# Mutating a nanobody against a Pseudomonas DUF2845 protein

The nanobody covered a surface made mostly of β-strands on a DUF2845 domain-containing protein from Pseudomonas. Hydrophobic, aromatic and charged side chains lay close together there.

Target sequence: MKSLTCALAATLLIALDAQASTFRCESKLVSVGDRTVEVQRKCGEPASRNFIGYSETQSGRQEMQVEEWVYGPTNGMYHYLRFVGGRLSEIESQRN

Starting nanobody: QVQLQESGGGLVQAGGSLRLSCAASGRTDSIKSVGWFRQAPGKEREFVATVIIGIDLKVYADFVKGRFTLSRDNAKNMVYLQMNSLKPEDTAVYYCGAGRRPLIDTGYPYYDYWGQGTQVTVSS

Predicted complex (target, then binder):
């Protein structure tokens, strides 16, 4: 009976899935891979947009524009959406 | 719980090359981003280049203009900055920063760990 209890605790830890691939803005979801126009249509105008720099193309040239959009604060949370070549590539959420 | 140490700085003539290294030790499995910043005398620290490790996304500041290239050696916990075609305006102290979040933010408040810096001096 005691060994079954330990197995159940390990199972509960597995249920904590990462959510870095989606972002909820009110009732709508955006996902990694979405284009800038789709994100703006679903989530509206961000609080800020910043050109960050360039990333590498497949051939190694530093020509793919990287832009960061910030949404929030909503309940003290800021959401940083990073677009590479016009497609959402990374979502980071941070309080304050 | 992470220590960073830069090396590879020095004096070089304009047009020359240097390779900077950032060695990470400690709880390095917690690092999700590593970046290079620089600070010239009388100026604020500025973003040079960063990598988000999980997706291997490398981002370079506009002024780099293809002259600098990031690379990594995961087995050694090393991040490198190859600097070619150096100009006098590249003269600065170069810092390695690392964060526990996959951030590209050009502001250094988001990095949790910093090295002590390595001086790069480019003479004309």
């Amino acid at each position: 009976m005691k060994s079954l209890t330990c197995a159940l605790a390990a199972t509960l830890l597995i249920a904590l899935d990462a959510q870095a691939s989606t972002f909820r803005c009110e009732s709508k979801l955006v996902s990694v891979g979405d284009r800038t126009v789709e994100v703006q249509r679903k989530c509206g105008e961000p609080a800020s947009r910043n050109f960050i720099g360039y990333s590498e193309t497949q051939s190694g040239r530093q020509e793919m524009q990287v832009e960061e959009w910030v949404y929030g604060p909503t309940n003290g949370m800021y959401h940083y959406l990073r677009f590479v070549g016009g497609r959402l590539s990374e979502i980071e959420s941070q309080r304050n | 719980q992470v220590q960073l140490q830069e090396s590879g700085g020095g004096l070089v003539q304009a047009g020359g090359s240097l390779r900077l290294s950032c060695a990470a030790s400690g709880r390095t499995d917690s690092i999700k981003s590593v970046g290079w910043f620089r600070q010239a005398p009388g100026k604020e620290r500025e973003f040079v280049a960063t990598v988000i490790i999980g997706i291997d996304l490398k981002v370079y500041a506009d002024f780099v203009k293809g002259r600098f290239t990031l690379s990594r050696d995961n087995a050694k916990n090393m991040v490198y900055l190859q600097m070619n075609s150096l100009k006098p305006e590249d003269t600065a102290v170069y810092y390695c920063g690392a964060g526990r979040r996959p951030l590209i933010d050009t502001g250094y408040p988001y990095y949790d760990y910093w090295g002590q810096g390595t001086q790069v001096t480019v003479s004309s």

Numbering runs sequentially along each chain, with no antibody scheme. The binder's CDR2 loop and neighboring framework lay along target residues Ile52 to Glu56, while CDR3 reached target Ile52, Arg82, Glu90 and Glu92. All structures and binding effects here came from prediction, not laboratory measurement. Each trial mutated the current lead and was compared with it.

## Trial 1: proline in place of Ile55, asparagine in place of Ile104

In CDR2, Ile55 grazed target Ser89 and Glu90; in CDR3, Ile104 rested against target Ile52 and Arg82. With both mutations, the binder was predicted to bind better, and it became the current lead. The pose shifted: Pro55 met target Glu90, Asn104 brushed target Tyr80, and binder Thr106 gained a backbone hydrogen bond to target Ser48. The repositioning may have helped, but neither mutation could be credited alone.

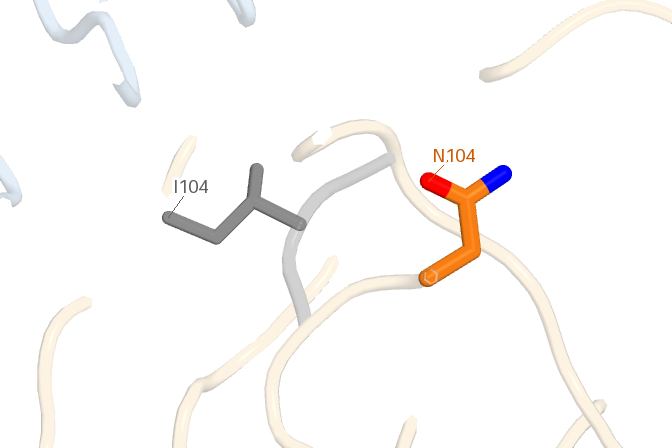
Asparagine (orange) in place of Ile104 (gray), the old binder overlaid on the new pose, with no target residues (otherwise blue) near enough to draw. Here and below, any dashes link polar atoms that lie close in one sampled model; only those that persist from model to model count as bonds in the text.

## Trial 2: tyrosine in place of Leu103, methionine in place of Gly107

In CDR3, Leu103 contacted target Ile52 and Glu68, and Gly107 skimmed the same area. The variant was expected to bind less tightly. Both larger residues made only faint contact, and binder Thr106 lost its backbone bonds to target Ser48 and Asn50, suggesting that bulk displaced the loop.

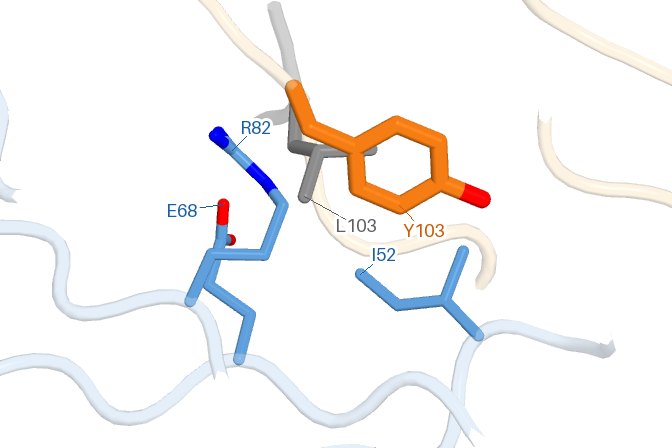
Tyrosine in place of Leu103, with target Ile52, Glu68 and Arg82.

## Trial 3: phenylalanine in place of Leu57, aspartate in place of Leu103

CDR2's Leu57 leaned on target Val84, and Leu103 on target Ile52 and Glu68. Predicted binding deteriorated sharply. Phe57 broadened its contacts, but Asp103 left those partners, possibly repelled by nearby target glutamates.

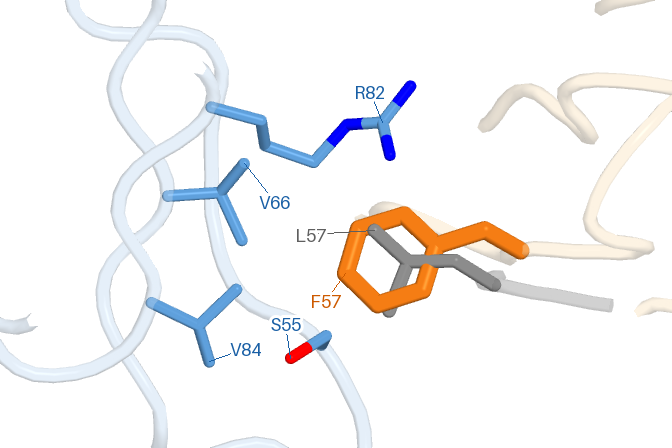
Phenylalanine in place of Leu57, with target Ser55, Val66, Arg82 and Val84.

## Trial 4: serine in place of Lys58

Lys58 in CDR2 made a backbone hydrogen bond to target Ser55. With serine there, modelled binding was far worse. No reliable pose emerged, and since serine offers the same backbone, the contacts did not explain why.

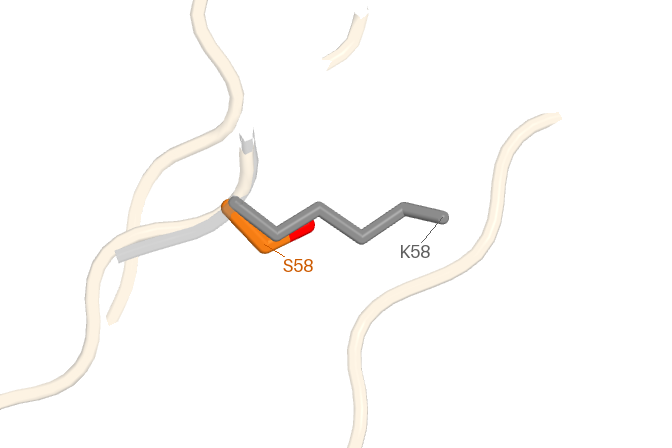
Serine in place of Lys58, overlaid on the earlier pose, with no target residue near enough to draw.

## Trial 5: leucine in place of Pro55, asparagine in place of Pro102

Pro55 touched target Glu90, and CDR3's Pro102 touched target Glu92. The variant was expected to bind less tightly. Leu55 kept its contact and Asn102 hydrogen-bonded to both glutamates, but binder Thr106 and Tyr108 lost contacts with target Ser48 and Asn50, respectively, perhaps outweighing the gain.

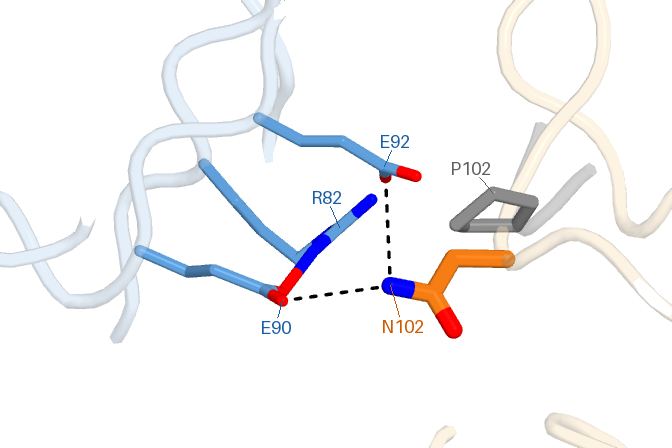
Asparagine in place of Pro102, with target Arg82, Glu90 and Glu92.

## Trial 6: threonine in place of Gly54

Gly54 in CDR2 had no lasting target contact. Predicted binding improved, making this the current lead. Thr54 had none either, but binder Arg101 gained a hydrogen bond to target Tyr80 while Pro55 loosened from target Glu90. Threonine may have acted indirectly by restricting the loop.

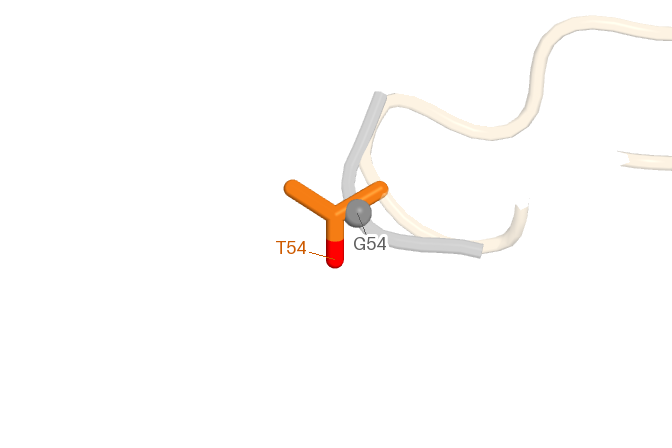
Threonine in place of Gly54, with no target residue near enough to draw.

## Trial 7: proline in place of Asp105

Asp105 in CDR3 lightly touched target Val70, Tyr80 and Asn96. With proline there, the modelled binder bound worse. Pro105 settled against target Tyr80, but binder Thr106 and Tyr108 again lost their holds on target Ser48 and Asn50. Proline's ring probably constrained the adjoining backbone unfavorably.

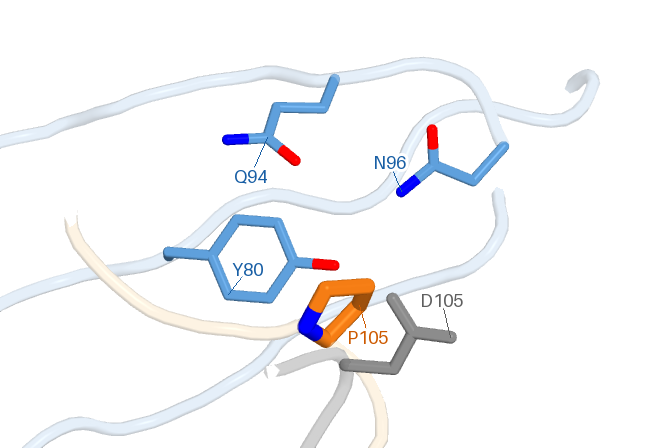
Proline in place of Asp105, with target Tyr80, Gln94 and Asn96.

## Trial 8: asparagine in place of both Pro102 and Thr106

Pro102 grazed target Arg82 and Glu92, while Thr106's backbone bonded to target Ser48 and Asn50. The variant was expected to bind less tightly. Asn102 hydrogen-bonded to target Glu92, but Asn106 kept only the Asn50 bond, and binder Pro109 left target Ile52, suggesting a poorly seated CDR3.

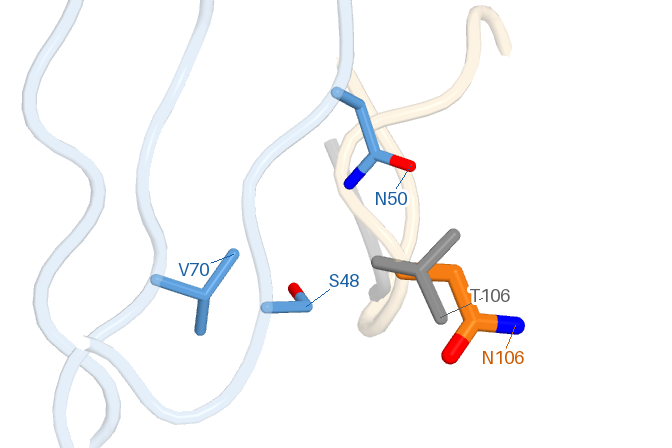
Asparagine in place of Thr106, with target Ser48, Asn50 and Val70.

## Trial 9: tyrosine in place of Ile52, tryptophan in place of Val59

In CDR2, the binder's Ile52 contacted target Arg82, and Val59 nestled against target Ile52, Gly53 and Val66. Predicted binding deteriorated greatly. No dependable pose was found; one or both rings may have been too large.

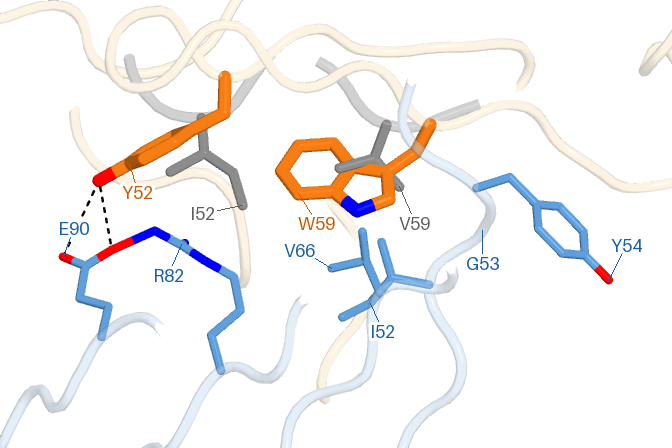
Tyrosine and tryptophan in place of binder Ile52 and Val59, with target Ile52, Gly53, Tyr54, Val66, Arg82 and Glu90.

## Trial 10: leucine in place of Pro55

Pro55 now only brushed target Glu90. With leucine there, the binder was predicted to bind far worse. Leu55 contacted target Ser89 and Glu90, and binder Arg101 traded target Tyr80 for a salt bridge with Glu92. Binder Phe47 left target Ile52, and binder Ile52 left target Arg82; these losses may have dominated in this lead.

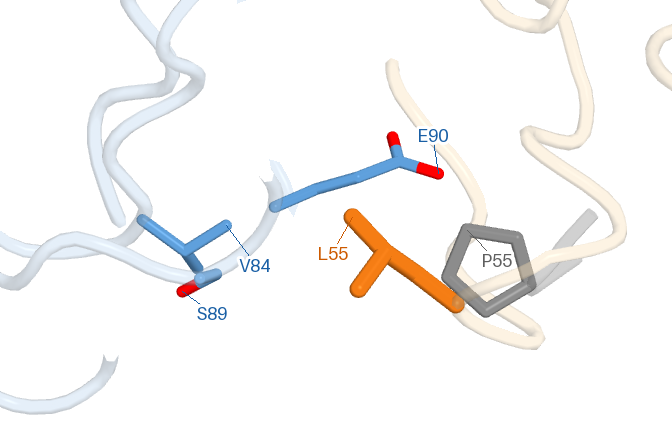
Leucine in place of Pro55, with target Val84, Ser89 and Glu90.

## Trial 11: asparagine in place of Pro102

Pro102 lay loosely beside target Arg82 and Glu92. With asparagine alone, the binder was expected to bind less tightly. Asn102 made only glancing contacts, and binder Thr106 and Tyr108 lost their holds on target Ser48 and Asn50. Every Asn102 variant had disturbed that stretch, suggesting that proline shaped the loop.

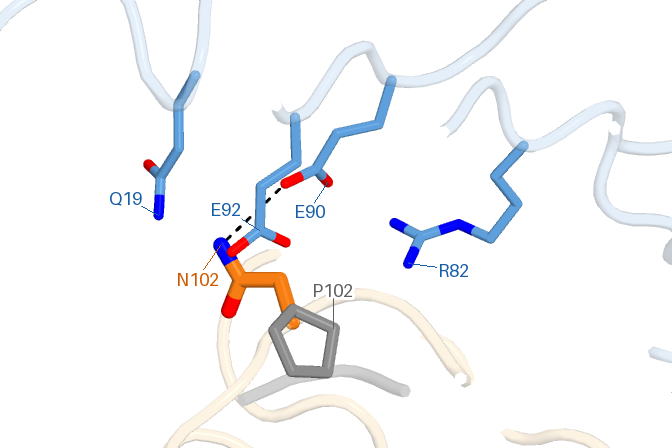
Asparagine in place of Pro102, the old binder overlaid on the new pose, with target Gln19, Arg82, Glu90 and Glu92.

## Trial 12: valine in place of Arg101, glycine in place of Pro109

In CDR3, Arg101 hydrogen-bonded to target Tyr80, and Pro109 lay against target Ile52. Predicted binding fell steeply. Neither replacement held the target, and the pose moved, probably reflecting lost reach, lost rigidity or both.

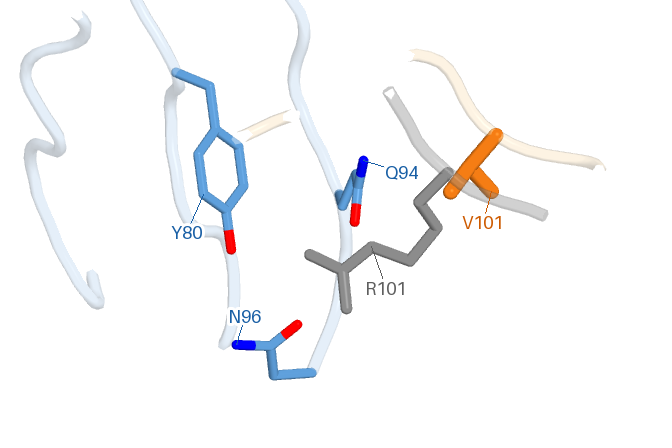
Valine in place of Arg101, with target Tyr80, Gln94 and Asn96.

## Trial 13: proline in place of Leu57, tyrosine in place of Leu103

Leu57 contacted target Val84, and Leu103 contacted target Ile52 and Glu68. With both replaced, modelled binding was far worse. The pose was too uncertain to interpret, though proline could have distorted CDR2, and Tyr103 had already appeared in a weaker prediction.

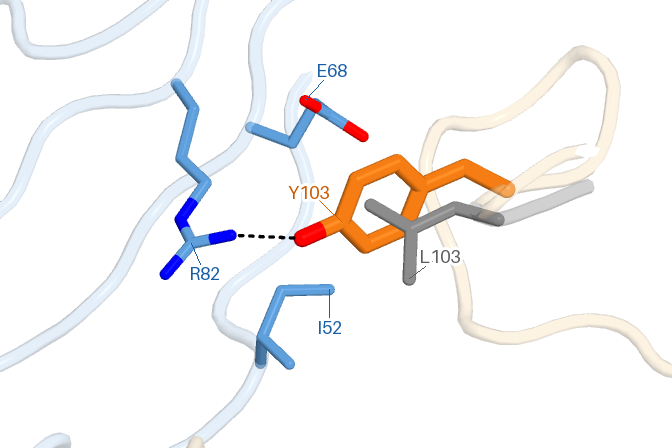
Tyrosine in place of Leu103, with target Ile52, Glu68 and Arg82.

## Trial 14: tyrosine in place of Gly107

Gly107 skimmed target Asn50, Ile52, Glu68 and Val70. With tyrosine, the binder was expected to bind much less tightly. The ring found no stable partner, the pose shifted, and binder Thr106 lost target Ser48. There was probably little room for a side chain.

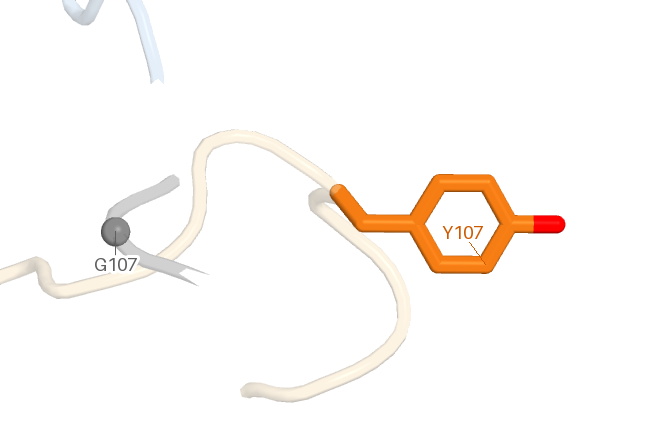
Tyrosine in place of Gly107, the old binder overlaid on the new pose, with no target residue near enough to draw.

## Trial 15: arginine in place of Leu103, glutamine in place of Asp105

Leu103 rested on target Ile52 and Glu68, while Asp105 grazed target Val70, Tyr80 and Asn96. Predicted binding improved, and the variant became the current lead. Arg103 formed salt bridges with target Glu68, Glu90 and Glu92 and lay against Tyr80. Gln105 hydrogen-bonded to target Tyr78 and contacted Asn96. The acidic cluster apparently offset arginine's closeness to the positive target Arg82, although neither mutation was tested alone.

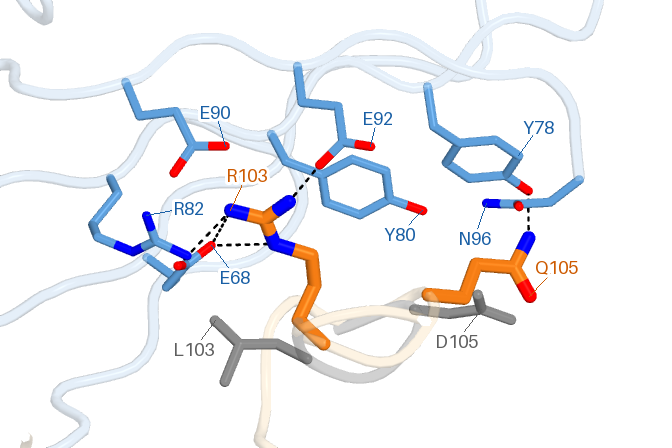
Arginine and glutamine in place of Leu103 and Asp105, with target Glu68, Tyr78, Tyr80, Arg82, Glu90, Glu92 and Asn96.

## Trial 16: proline in place of Gln105

Gln105 engaged target Tyr78 and Asn96. With proline there, the modelled binder bound far worse. Pro105 held neither, and binder Thr106 and Tyr108 lost contacts too, again suggesting an unsuitable backbone constraint.

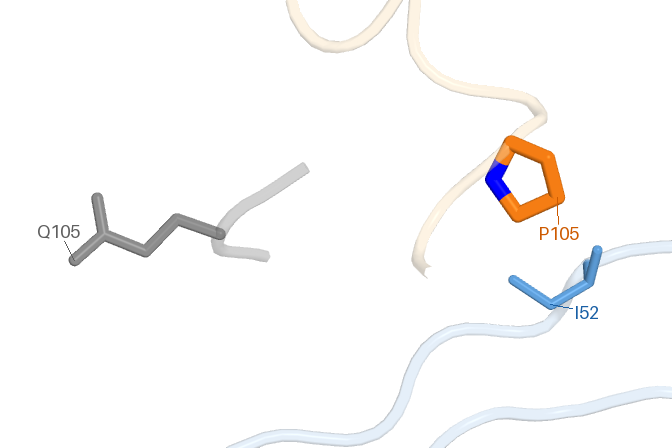
Proline in place of Gln105, the old binder overlaid on the new pose, with target Ile52.

## Trial 17: histidine in place of Gly107

Gly107 sat lightly over target Asn50, Ile52, Glu68, Val70 and Tyr80. With histidine, the binder was expected to bind much less tightly. His107 made no lasting contact, binder Arg103 lost its bridge to target Glu68, and binder Phe47 and Val59 left target Ile52. Crowding was again the likely cause.

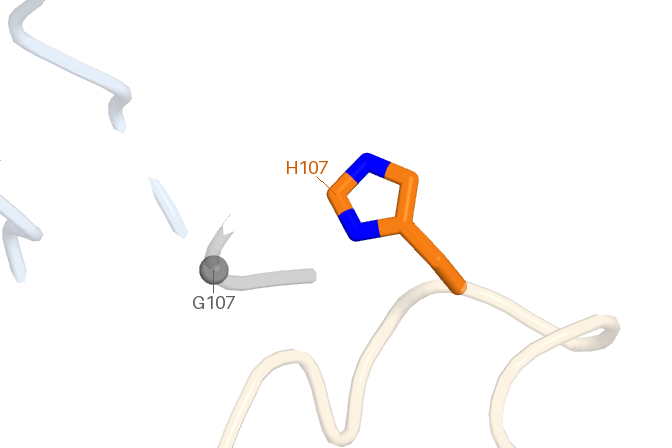
Histidine in place of Gly107, the old binder overlaid on the new pose, with no target residue near enough to draw.

## Trial 18: leucine in place of Pro55, asparagine in place of Thr106

Pro55 now lacked a steady partner, while Thr106's backbone bonded to target Ser48 and Asn50. Predicted binding deteriorated sharply. Leu55 reached target Glu90 and Asn106 kept both bonds, so the contacts offered no explanation.

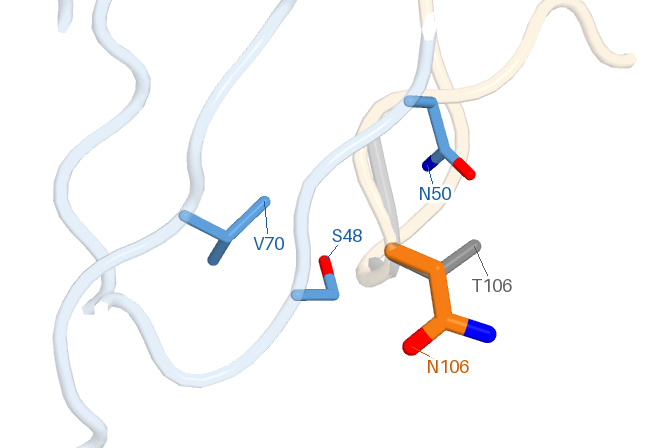
Asparagine in place of Thr106, with target Ser48, Asn50 and Val70.

## Trial 19: leucine in place of Pro55

Pro55 had no regular contact with the target. With leucine alone, the binder was predicted to bind about as well, and the current lead stayed. Leu55 merely brushed target Arg82 and Glu90. Its effect thus seemed to depend on the surrounding sequence, and trial 18's loss pointed to Asn106, alone or combined with leucine.

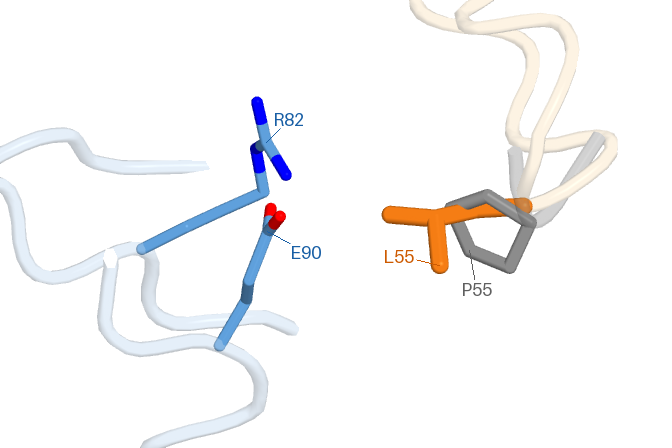
Leucine in place of Pro55, with target Arg82 and Glu90.

## The resulting design

The best design came from trial 15 and carried Thr54, Pro55, Arg103, Asn104 and Gln105. It was predicted to bind far better than the starting nanobody, with a confidently modelled interface.

Final sequence: QVQLQESGGGLVQAGGSLRLSCAASGRTDSIKSVGWFRQAPGKEREFVATVIITPDLKVYADFVKGRFTLSRDNAKNMVYLQMNSLKPEDTAVYYCGAGRRPRNQTGYPYYDYWGQGTQVTVSS

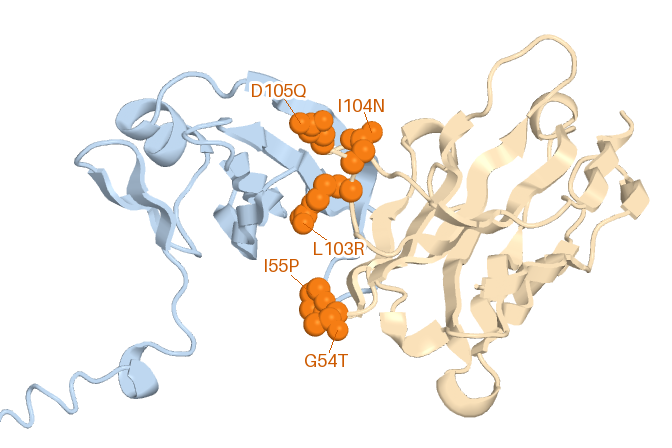
The final complex, with the target pale blue, the binder pale orange and the mutated side chains as orange spheres.

## What this target wants from a binder

The predictions favored hydrophobic cover for target Ile52, supplied by binder Phe47, Val59, Tyr108 and Pro109, with Leu57 against target Arg82. Backbone hydrogen bonds anchored binder Tyr60 to target Tyr54 and binder Thr106 to target Ser48 and Asn50.

In CDR3, they favored a long positive side chain at 103 facing target Glu68, Glu90 and Glu92, together with a neutral hydrogen-bonding one at 105 beside target Tyr78. Binder Arg101 added bonds to target Gln94 and Asn96. Thr54, Lys58, Pro102, Thr106 and Gly107 appeared worth keeping, several probably for loop shape.

The predictions disfavored bulk at 107, proline at 105 and asparagine at 102. Tested only in pairs, tyrosine or aspartate at 103 and large rings at 52 and 59 also fared poorly. New local contacts seldom paid when the rest of CDR3 lost its hold.